A binder for this NAD(P)-dependent oxidoreductase from Actinomycetes faces a mixed chemical problem. The site offers a strand edge with backbone groups available for hydrogen bonding, greasy helix surfaces, and scattered charges. The starting design, a 73-residue minibinder, lays one strand along that edge and one helix across the neighbouring surface.

Target sequence: MANGLAKAGVSRLVWVGLASLVATEDGTPLMDTPGYPQEYRGFFLAHAAAVEVFANSELDWVSIAPAGDFEHENPERTGTYRVVPASADSRISYADLALALIDEIDEPRHHQALLGIAPE

Starting binder: MARLRLRRIELEEDEDDDSDVEDRVLRMVKRFDERRRRPEPGGDADEAVILLFTVDKGTRGALASLVLVPASR

This is the structural model for those sequences.
Amino acid sequence: MANGLAKAGVSRLVWVGLASLVATEDGTPLMDTPGYPQEYRGFFLAHAAAVEVFANSELDWVSIAPAGDFEHENPERTGTYRVVPASADSRISYADLALALIDEIDEPRHHQALLGIAPE
Amino acid sequence: MARLRLRRIELEEDEDDDSDVEDRVLRMVKRFDERRRRPEPGGDADEAVILLFTVDKGTRGALASLVLVPASR
């Protein structure tokens, strides 16, 4: 799959990742921190396997994920974002995550990394 | 041995595809989150759903599903 993308002329891959895979401040993935819900760990691990496939490719990739989760109750767009370590109580709007995605598509600044995104 | 298989999940598209890029990306992010929060009954537990944006000539966003499949039988 990943080699097929490179052969088709695709050189950069940007995707929406999961906060559960993003490292917290001390470097531990969020899903491995004490108290993090394990009900969906199989889904998180499937995503991690997909990330490994891309990481073993020649593609220039980056994962853009909420540092914690999306804000689901009528979120306000702030128009800002920061790259931060994962935190389970961090929230970001869909619109602000979309800004981070577009920025990395248009002007690559991060490479081969799982990013956590939060409002400024 | 698991392997990835791309399954394209297309959004309902405008007829001429004139939507603003920011609006398209916003809608794709919302749909990705909805699928993540609501696993489908009968869905494959090994499925990884990833919203991918490939960059090539004429950059475009796309919604895709990547499925881990068991080794070939």

All structures and outcomes here are computed, so they are forecasts of binding and not measurements. Each variant carries a few swaps in the binder and is compared with the parent, the best design up to that point.

Problem: What follows from L to F at position 4 and L to V at position 51?

Solution: Predicted binding is about unchanged. On the binder's first strand, position 4 trades target A50 and V53 for A46 and A49. On the second strand, the smaller valine stops touching target V16 but keeps their backbone hydrogen bond, which needs no particular side chain.

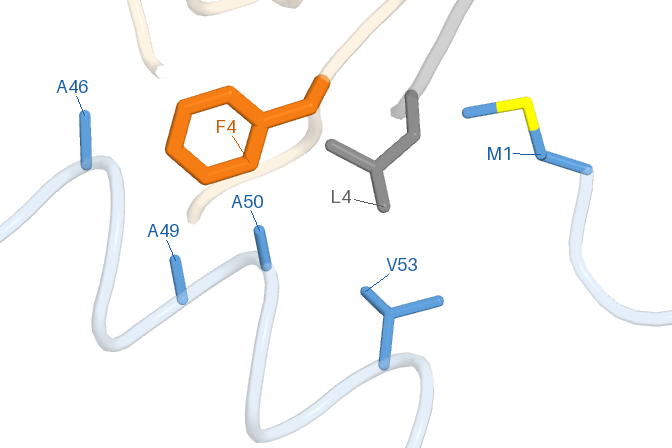
L to F at position 4 near target A46, A49, A50 and V53, with the old side chain gray, the new one orange and target residues blue. Only one of the repeated predictions is pictured each time, with dashes for its possible hydrogen bonds; the text follows the consensus of the predictions, so the two can differ.

Problem: How does a variant fare with L to R at position 6, E to M at position 47 and F to Y at position 53?

Solution: It ties with the parent in silico. The binder shifts, and position 53 leaves target V14, L101 and I105 for V10. Binder R6 loses target M1, while M47 gains target F43. Binder I50 takes over the backbone bond to target V16, so new contacts may offset the losses.

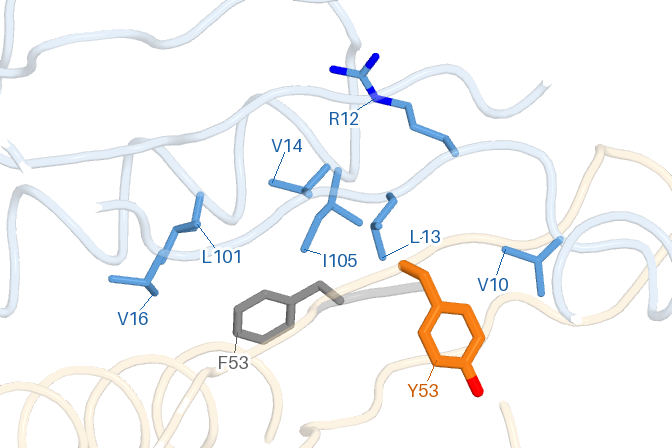
F to Y at position 53, with target V10, V14, L101 and I105.

Problem: What about V to Y at position 49 and V to F at position 55?

Solution: No real change in binding is expected. Position 49 loses a backbone hydrogen bond to target H47. Farther along the strand, F55 keeps target R12, adds a backbone bond to S11 and reaches I105, showing room for a ring.

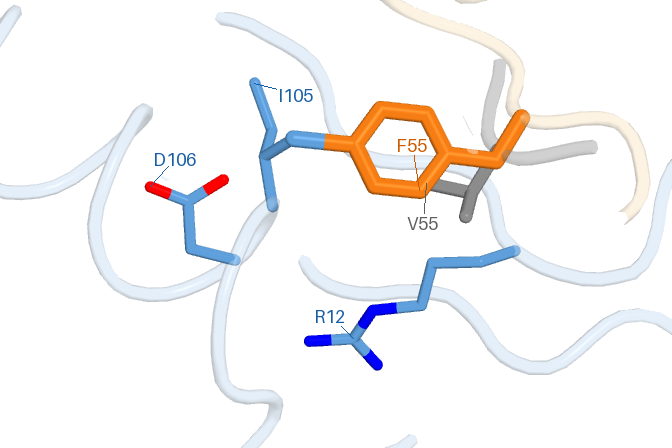
V to F at position 55, with target R12 and I105.

Problem: What comes of L to E at position 6, I to L at position 50 and L to Q at position 51?

Solution: The prediction stays level. Binder E6 loses target M1, and L50 exchanges target W15 for F54 while remaining against H47 and A50. Polar Q51, like valine earlier, keeps only the backbone bond to target V16, suggesting that the leucine's packing is dispensable.

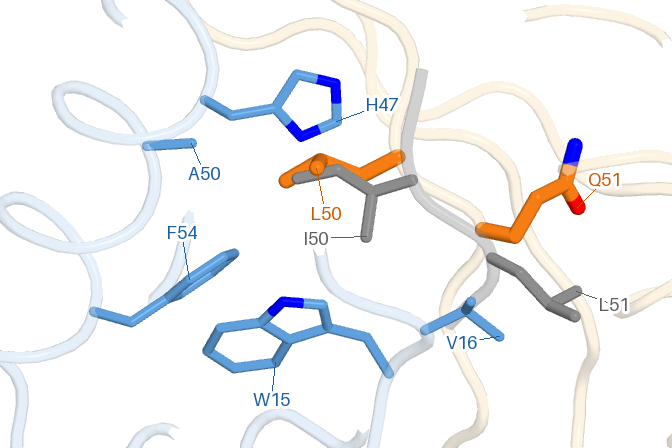
I to L at position 50 and L to Q at position 51, with target W15, V16, H47 and F54.

Problem: What happens with E to D at position 22, D to F at position 33 and L to H at position 52?

Solution: This variant is expected to be a weaker binder, and it has no reliable modelled position. In the parent, E22 touches target I102, D33 hydrogen-bonds to target H72 and Y94, and L52 lies against target L13, W15 and F54. Phenylalanine cannot make those hydrogen bonds and histidine is less greasy than leucine, but no single swap can be blamed.

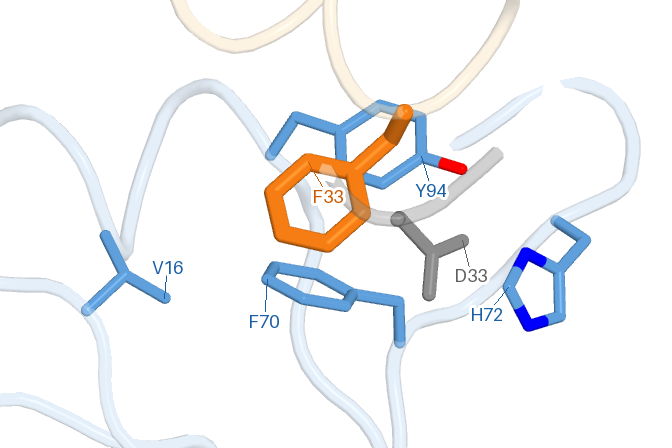
D to F at position 33, with target F70, H72 and Y94.

Problem: How do V to P at position 49 and L to Y at position 52 compare with the parent?

Solution: They perform about equally in silico. P49 loses the bond to target H47, and Y52 only grazes target V14 and W15. New contacts, including binder L6 with target F54, may compensate.

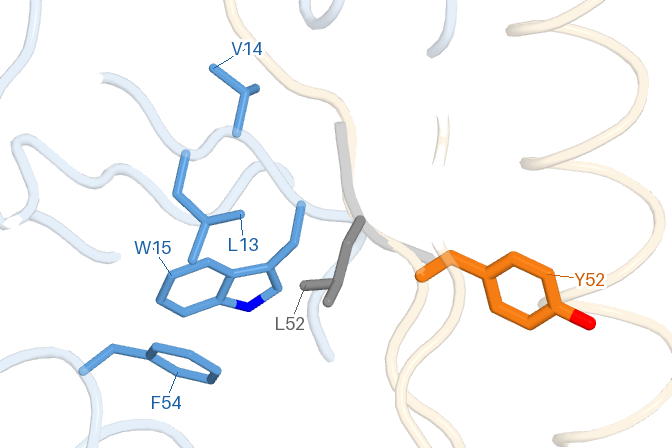
L to Y at position 52, with target L13, V14, W15 and F54.

Problem: What is the effect of V to G at position 49, V to I at position 55 and D to E at position 56?

Solution: Modelled binding holds steady. G49 hardly meets target H47, and I55 loses its hold on target R12, while the longer E56 reaches a hydrogen bond with target S11. Three very different replacements at position 49 have now been tolerated.

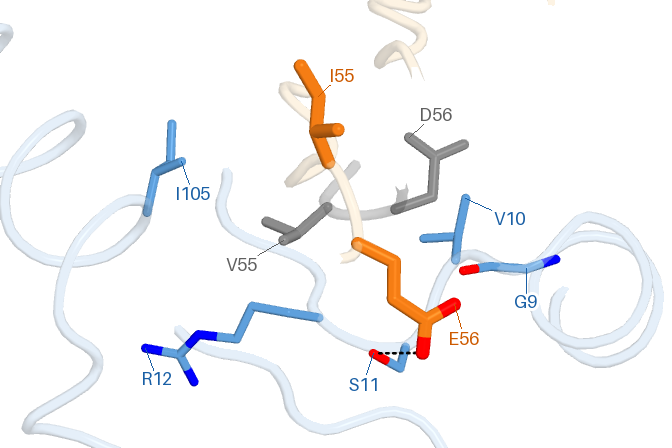
V to I at position 55 and D to E at position 56, with target S11 and R12.

Problem: What results from V to W at position 29, R to Q at position 37 and L to W at position 51?

Solution: The variant underperforms in silico, and its placement is uncertain. The parent's V29 sits against target F70 and Y94, its R37 hydrogen-bonds to target H72, and its L51 touches target V16. Two bulky rings may crowd the space between binder and target, though the swaps are not tested separately.

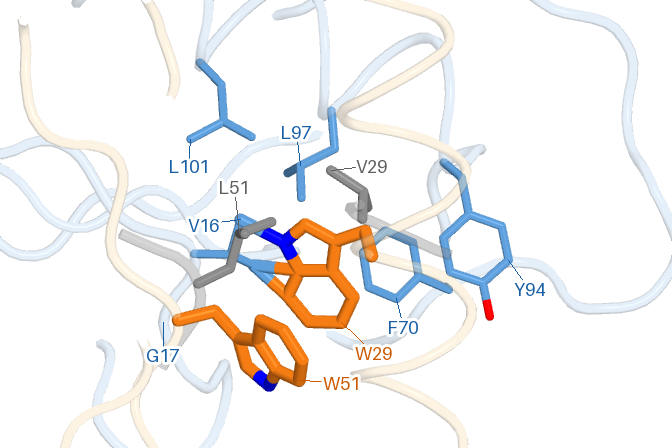
V to W at position 29 and L to W at position 51, with target V16, F70 and Y94.

Problem: What about R to H at position 37 and L to W at position 52?

Solution: The forecast matches the parent's. H37 loses the hydrogen bond to target H72, as several level variants have already done. W52 keeps target L13 and W15 and trades F54 for L5, so this hydrophobic patch accepts a large ring.

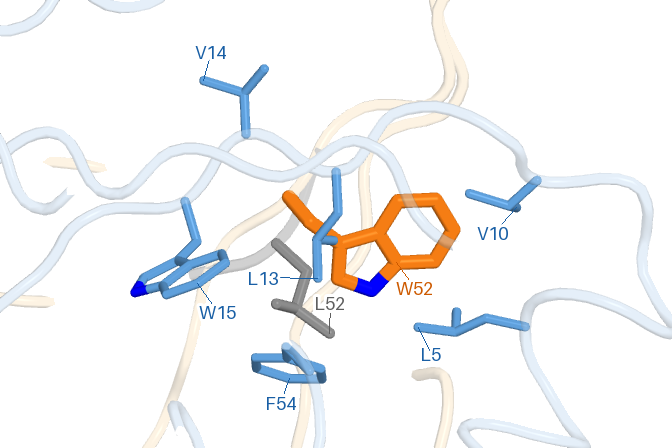
L to W at position 52, with target L5, L13, W15 and F54.

Problem: What follows from L to A at position 26, A to T at position 45 and T to E at position 54?

Solution: This variant is expected to be a much stronger binder and becomes the parent, with all three swaps. On the helix, A26 keeps target A95 but releases Y94, while loop residue T45 just brushes target F43. E54 adds target L13 to its V10 contact, plausibly through its longer carbon stem, and neighbouring V55 gains a hydrogen bond to target S11. A better-seated strand may explain the gain, but the credit cannot be divided.

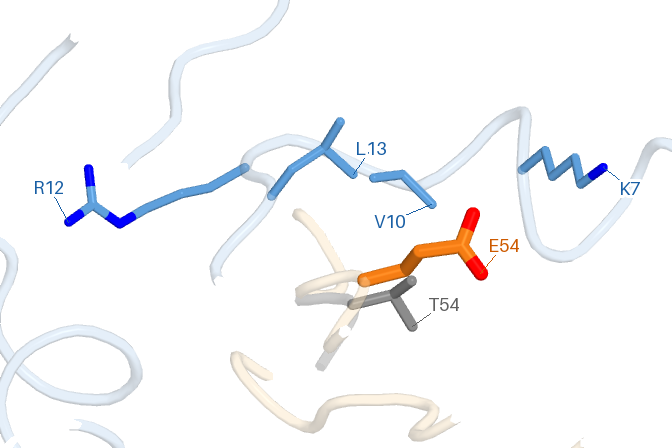
T to E at position 54, with target V10, R12 and L13.

Problem: How does a variant fare with V to S at position 55, D to N at position 56 and V to A at position 69?

Solution: It underperforms badly in silico. V55 had paired with the backbone of target S11 and R12 and touched I105, D56 had grazed target G9 and S11, and V69 had met target A46. None of the replacements holds a steady contact, and the binder shifts. Serine favors strands less than valine does, which may loosen the pairing.

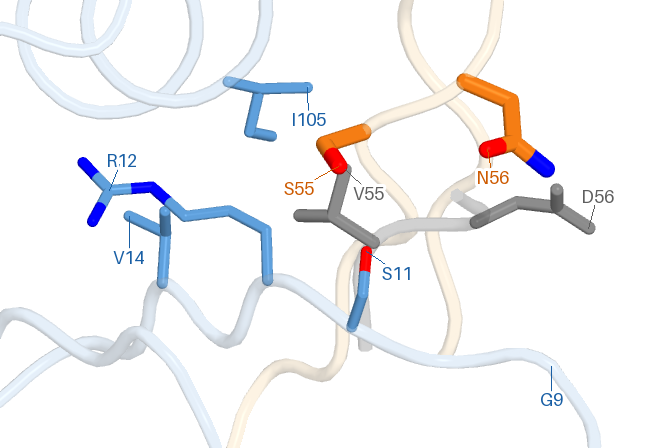
V to S at position 55 and D to N at position 56, with target S11, R12 and I105.

Problem: What comes of D to R at position 18 and K to E at position 30?

Solution: The pair outperforms the parent in silico, and both swaps carry forward. D18 had no stable contact, whereas R18 lies against target I102 and forms a salt bridge with D103. Position 30 touches target Y94 with either charge. Binder L11 also gains target I102 and D106, and binder R60 forms a salt bridge with D106. Positive charge seems to suit this acidic stretch, although the arginine is not tested alone.

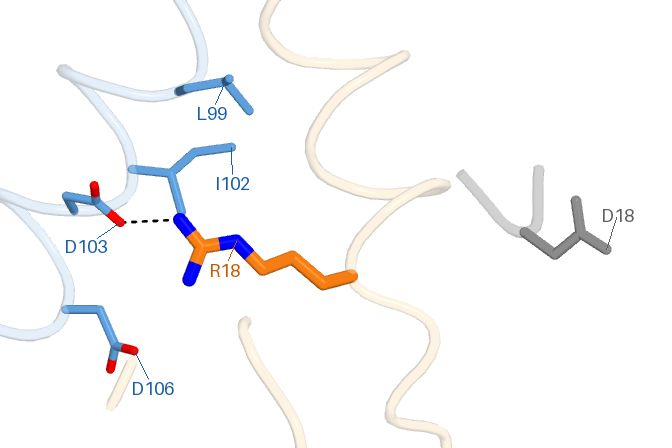
D to R at position 18, with target I102, D103 and D106 and the old binder laid onto the new pose.

Problem: What happens with L to D at position 11, E to L at position 30 and F to W at position 32?

Solution: A weaker binder is predicted. L30 keeps target Y94, and W32 adds target L18 to V16. However, D11 loses target I102 and D106, perhaps because an acid suits neither a greasy neighbour nor another acid. The salt bridge from binder R36 to target D69 also disappears.

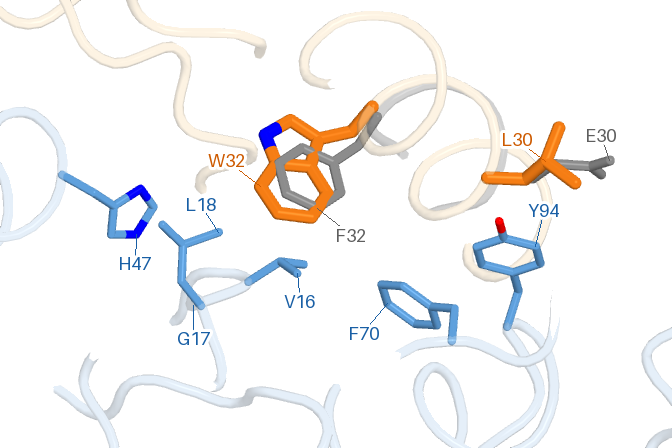
F to W at position 32 and E to L at position 30, with target V16, L18 and Y94.

Problem: What is the effect of E to L at position 13 and S to R at position 19?

Solution: The variant falls far below the parent in silico and has no dependable placement. Neither original residue, in the loop or the helix, steadily touches the target, so contacts do not explain this result.

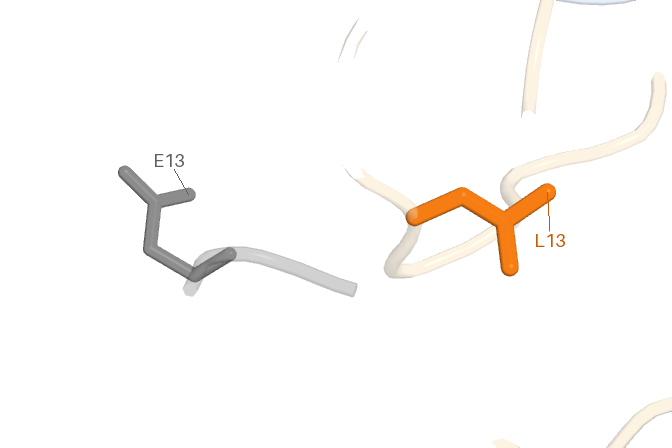
E to L at position 13, with the variant laid onto the parent's pose and no target residue close enough to draw.

Problem: What about E to Q at position 30 and E to D at position 54?

Solution: Much weaker binding is expected. Q30 still meets target Y94. D54 loses the glutamate's packing on target L5, V10 and L13 and instead makes backbone bonds to S11 and R12, as position 55 does in the parent. The strand appears to slip out of register, suggesting that side-chain length matters even when charge is preserved.

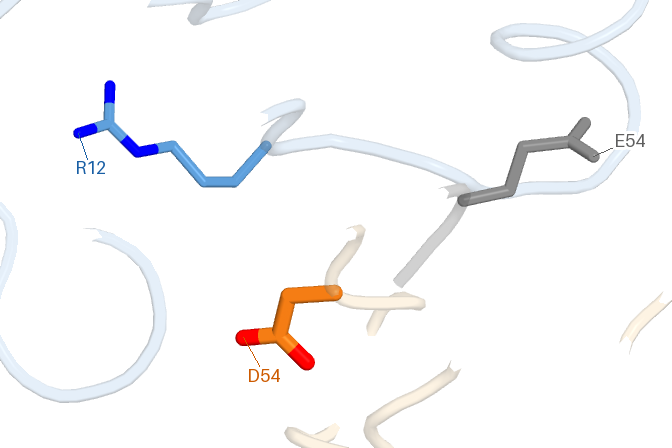
E to D at position 54, with target R12 and the old binder laid onto the new pose.

Problem: What results from E to L at position 13, E to M at position 40 and A to F at position 71?

Solution: It underperforms sharply in silico, with no trustworthy bound arrangement. Of these loop residues, only A71 has a steady contact in the parent, with target F43, where a ring might crowd. Leucine at position 13 appears in two such failures, hinting at an effect on the binder's own shape.

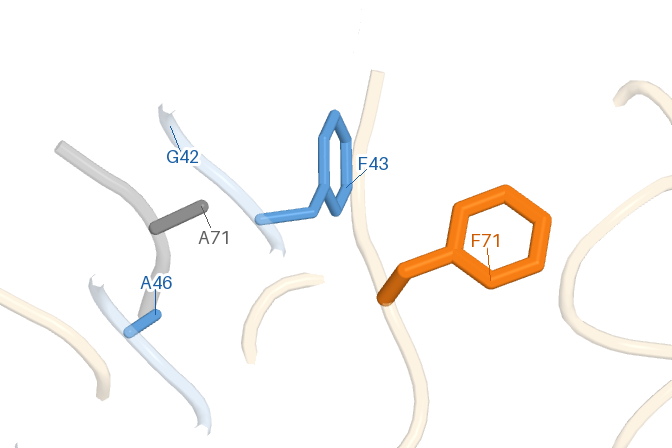
A to F at position 71, with target G42, F43 and A46 and the variant laid onto the parent's pose.

Problem: How does a variant fare with L to H at position 11, R to G at position 36 and D to T at position 56?

Solution: It is expected to be a weaker binder. H11 loses target I102 and D106, G36 has no side chain for the salt bridge to target D69, and T56 gives up a hydrogen bond to target S11. Any of these losses could contribute.

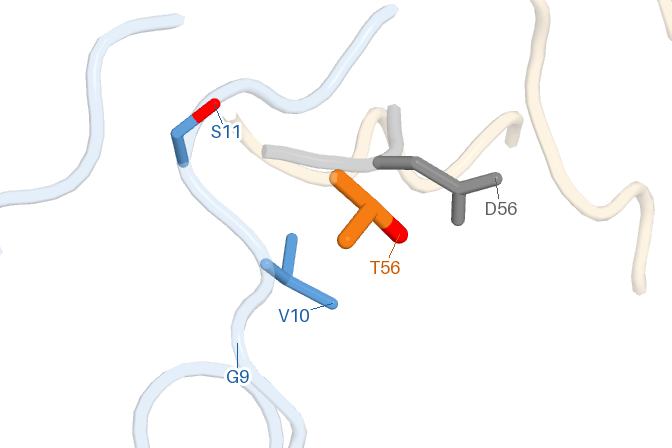
D to T at position 56, with target G9, V10 and S11.

Problem: What follows from R to Y at position 36, F to D at position 53 and D to N at position 56?

Solution: Predicted binding drops steeply. Y36 trades the salt bridge with target D69 for contact with F43, and N56 loses target S11. D53 leaves target V14 and L101 and only skims I105 as the binder shifts. Tyrosine here was tolerated in an earlier parent, but a charge among these hydrophobic residues is probably more costly.

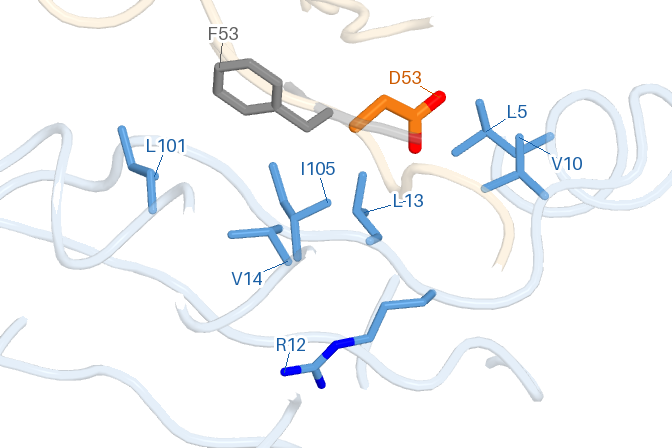
F to D at position 53, with target V14, L101 and I105.

Problem: What comes of E to K at position 22, V to L at position 25 and E to D at position 54?

Solution: The variant underperforms by a wide margin in silico. Charge reversal at position 22 removes a salt bridge with target R77, and L25 keeps target I102 but loses A98 and L101. D54 again loses the glutamate's packing, and the binder again moves, which strengthens the suspicion that aspartate fits poorly here.

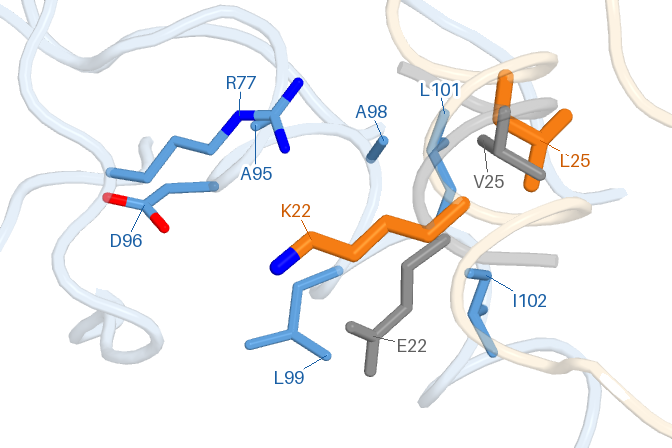
E to K at position 22 and V to L at position 25, with target R77, A98, L101 and I102.

The best design overall combines R18, A26, E30, T45 and E54. It is expected to be a much stronger binder than the starting design, and its interface is modelled with confidence.

Final binder: MARLRLRRIELEEDEDDRSDVEDRVARMVERFDERRRRPEPGGDTDEAVILLFEVDKGTRGALASLVLVPASR

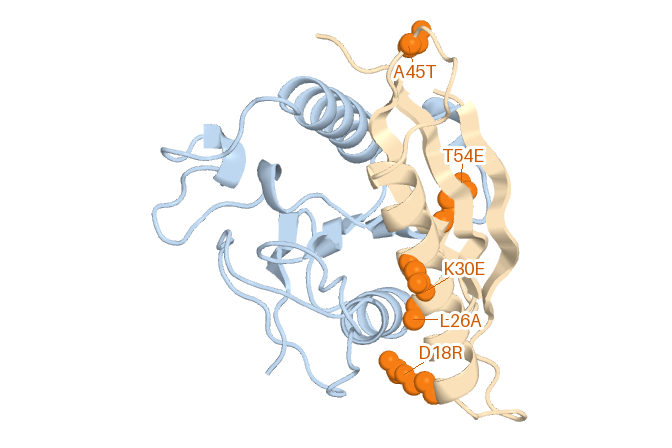
The whole final complex, with the target pale blue, the binder pale orange and side chains that differ from the start as orange spheres.

The predictions favor a binder strand, positions 50 to 57, paired with the target's edge from G9 to V16. They favor hydrophobic side chains at 50, 52, 53 and 55, and glutamate over aspartate at 54. Positions 49 and 51 tolerated several replacements in the starting design.

On the binder's helix, they favor compact V25 and V29 against target A98, L101, I102, F70 and Y94, with D33 hydrogen-bonding to target H72 and Y94. The preferred charges are binder R18 opposite target D103, E22 opposite R77, R36 opposite D69, and the loop's R60 opposite D106. Leucine at binder position 11 covers target I102.

Swaps to avoid, on evidence that always involves several changes at once, are aspartate at binder position 53 or 54, serine at 55, asparagine at 56, polar residues at 11, leucine at 13, and paired tryptophans at 29 and 51.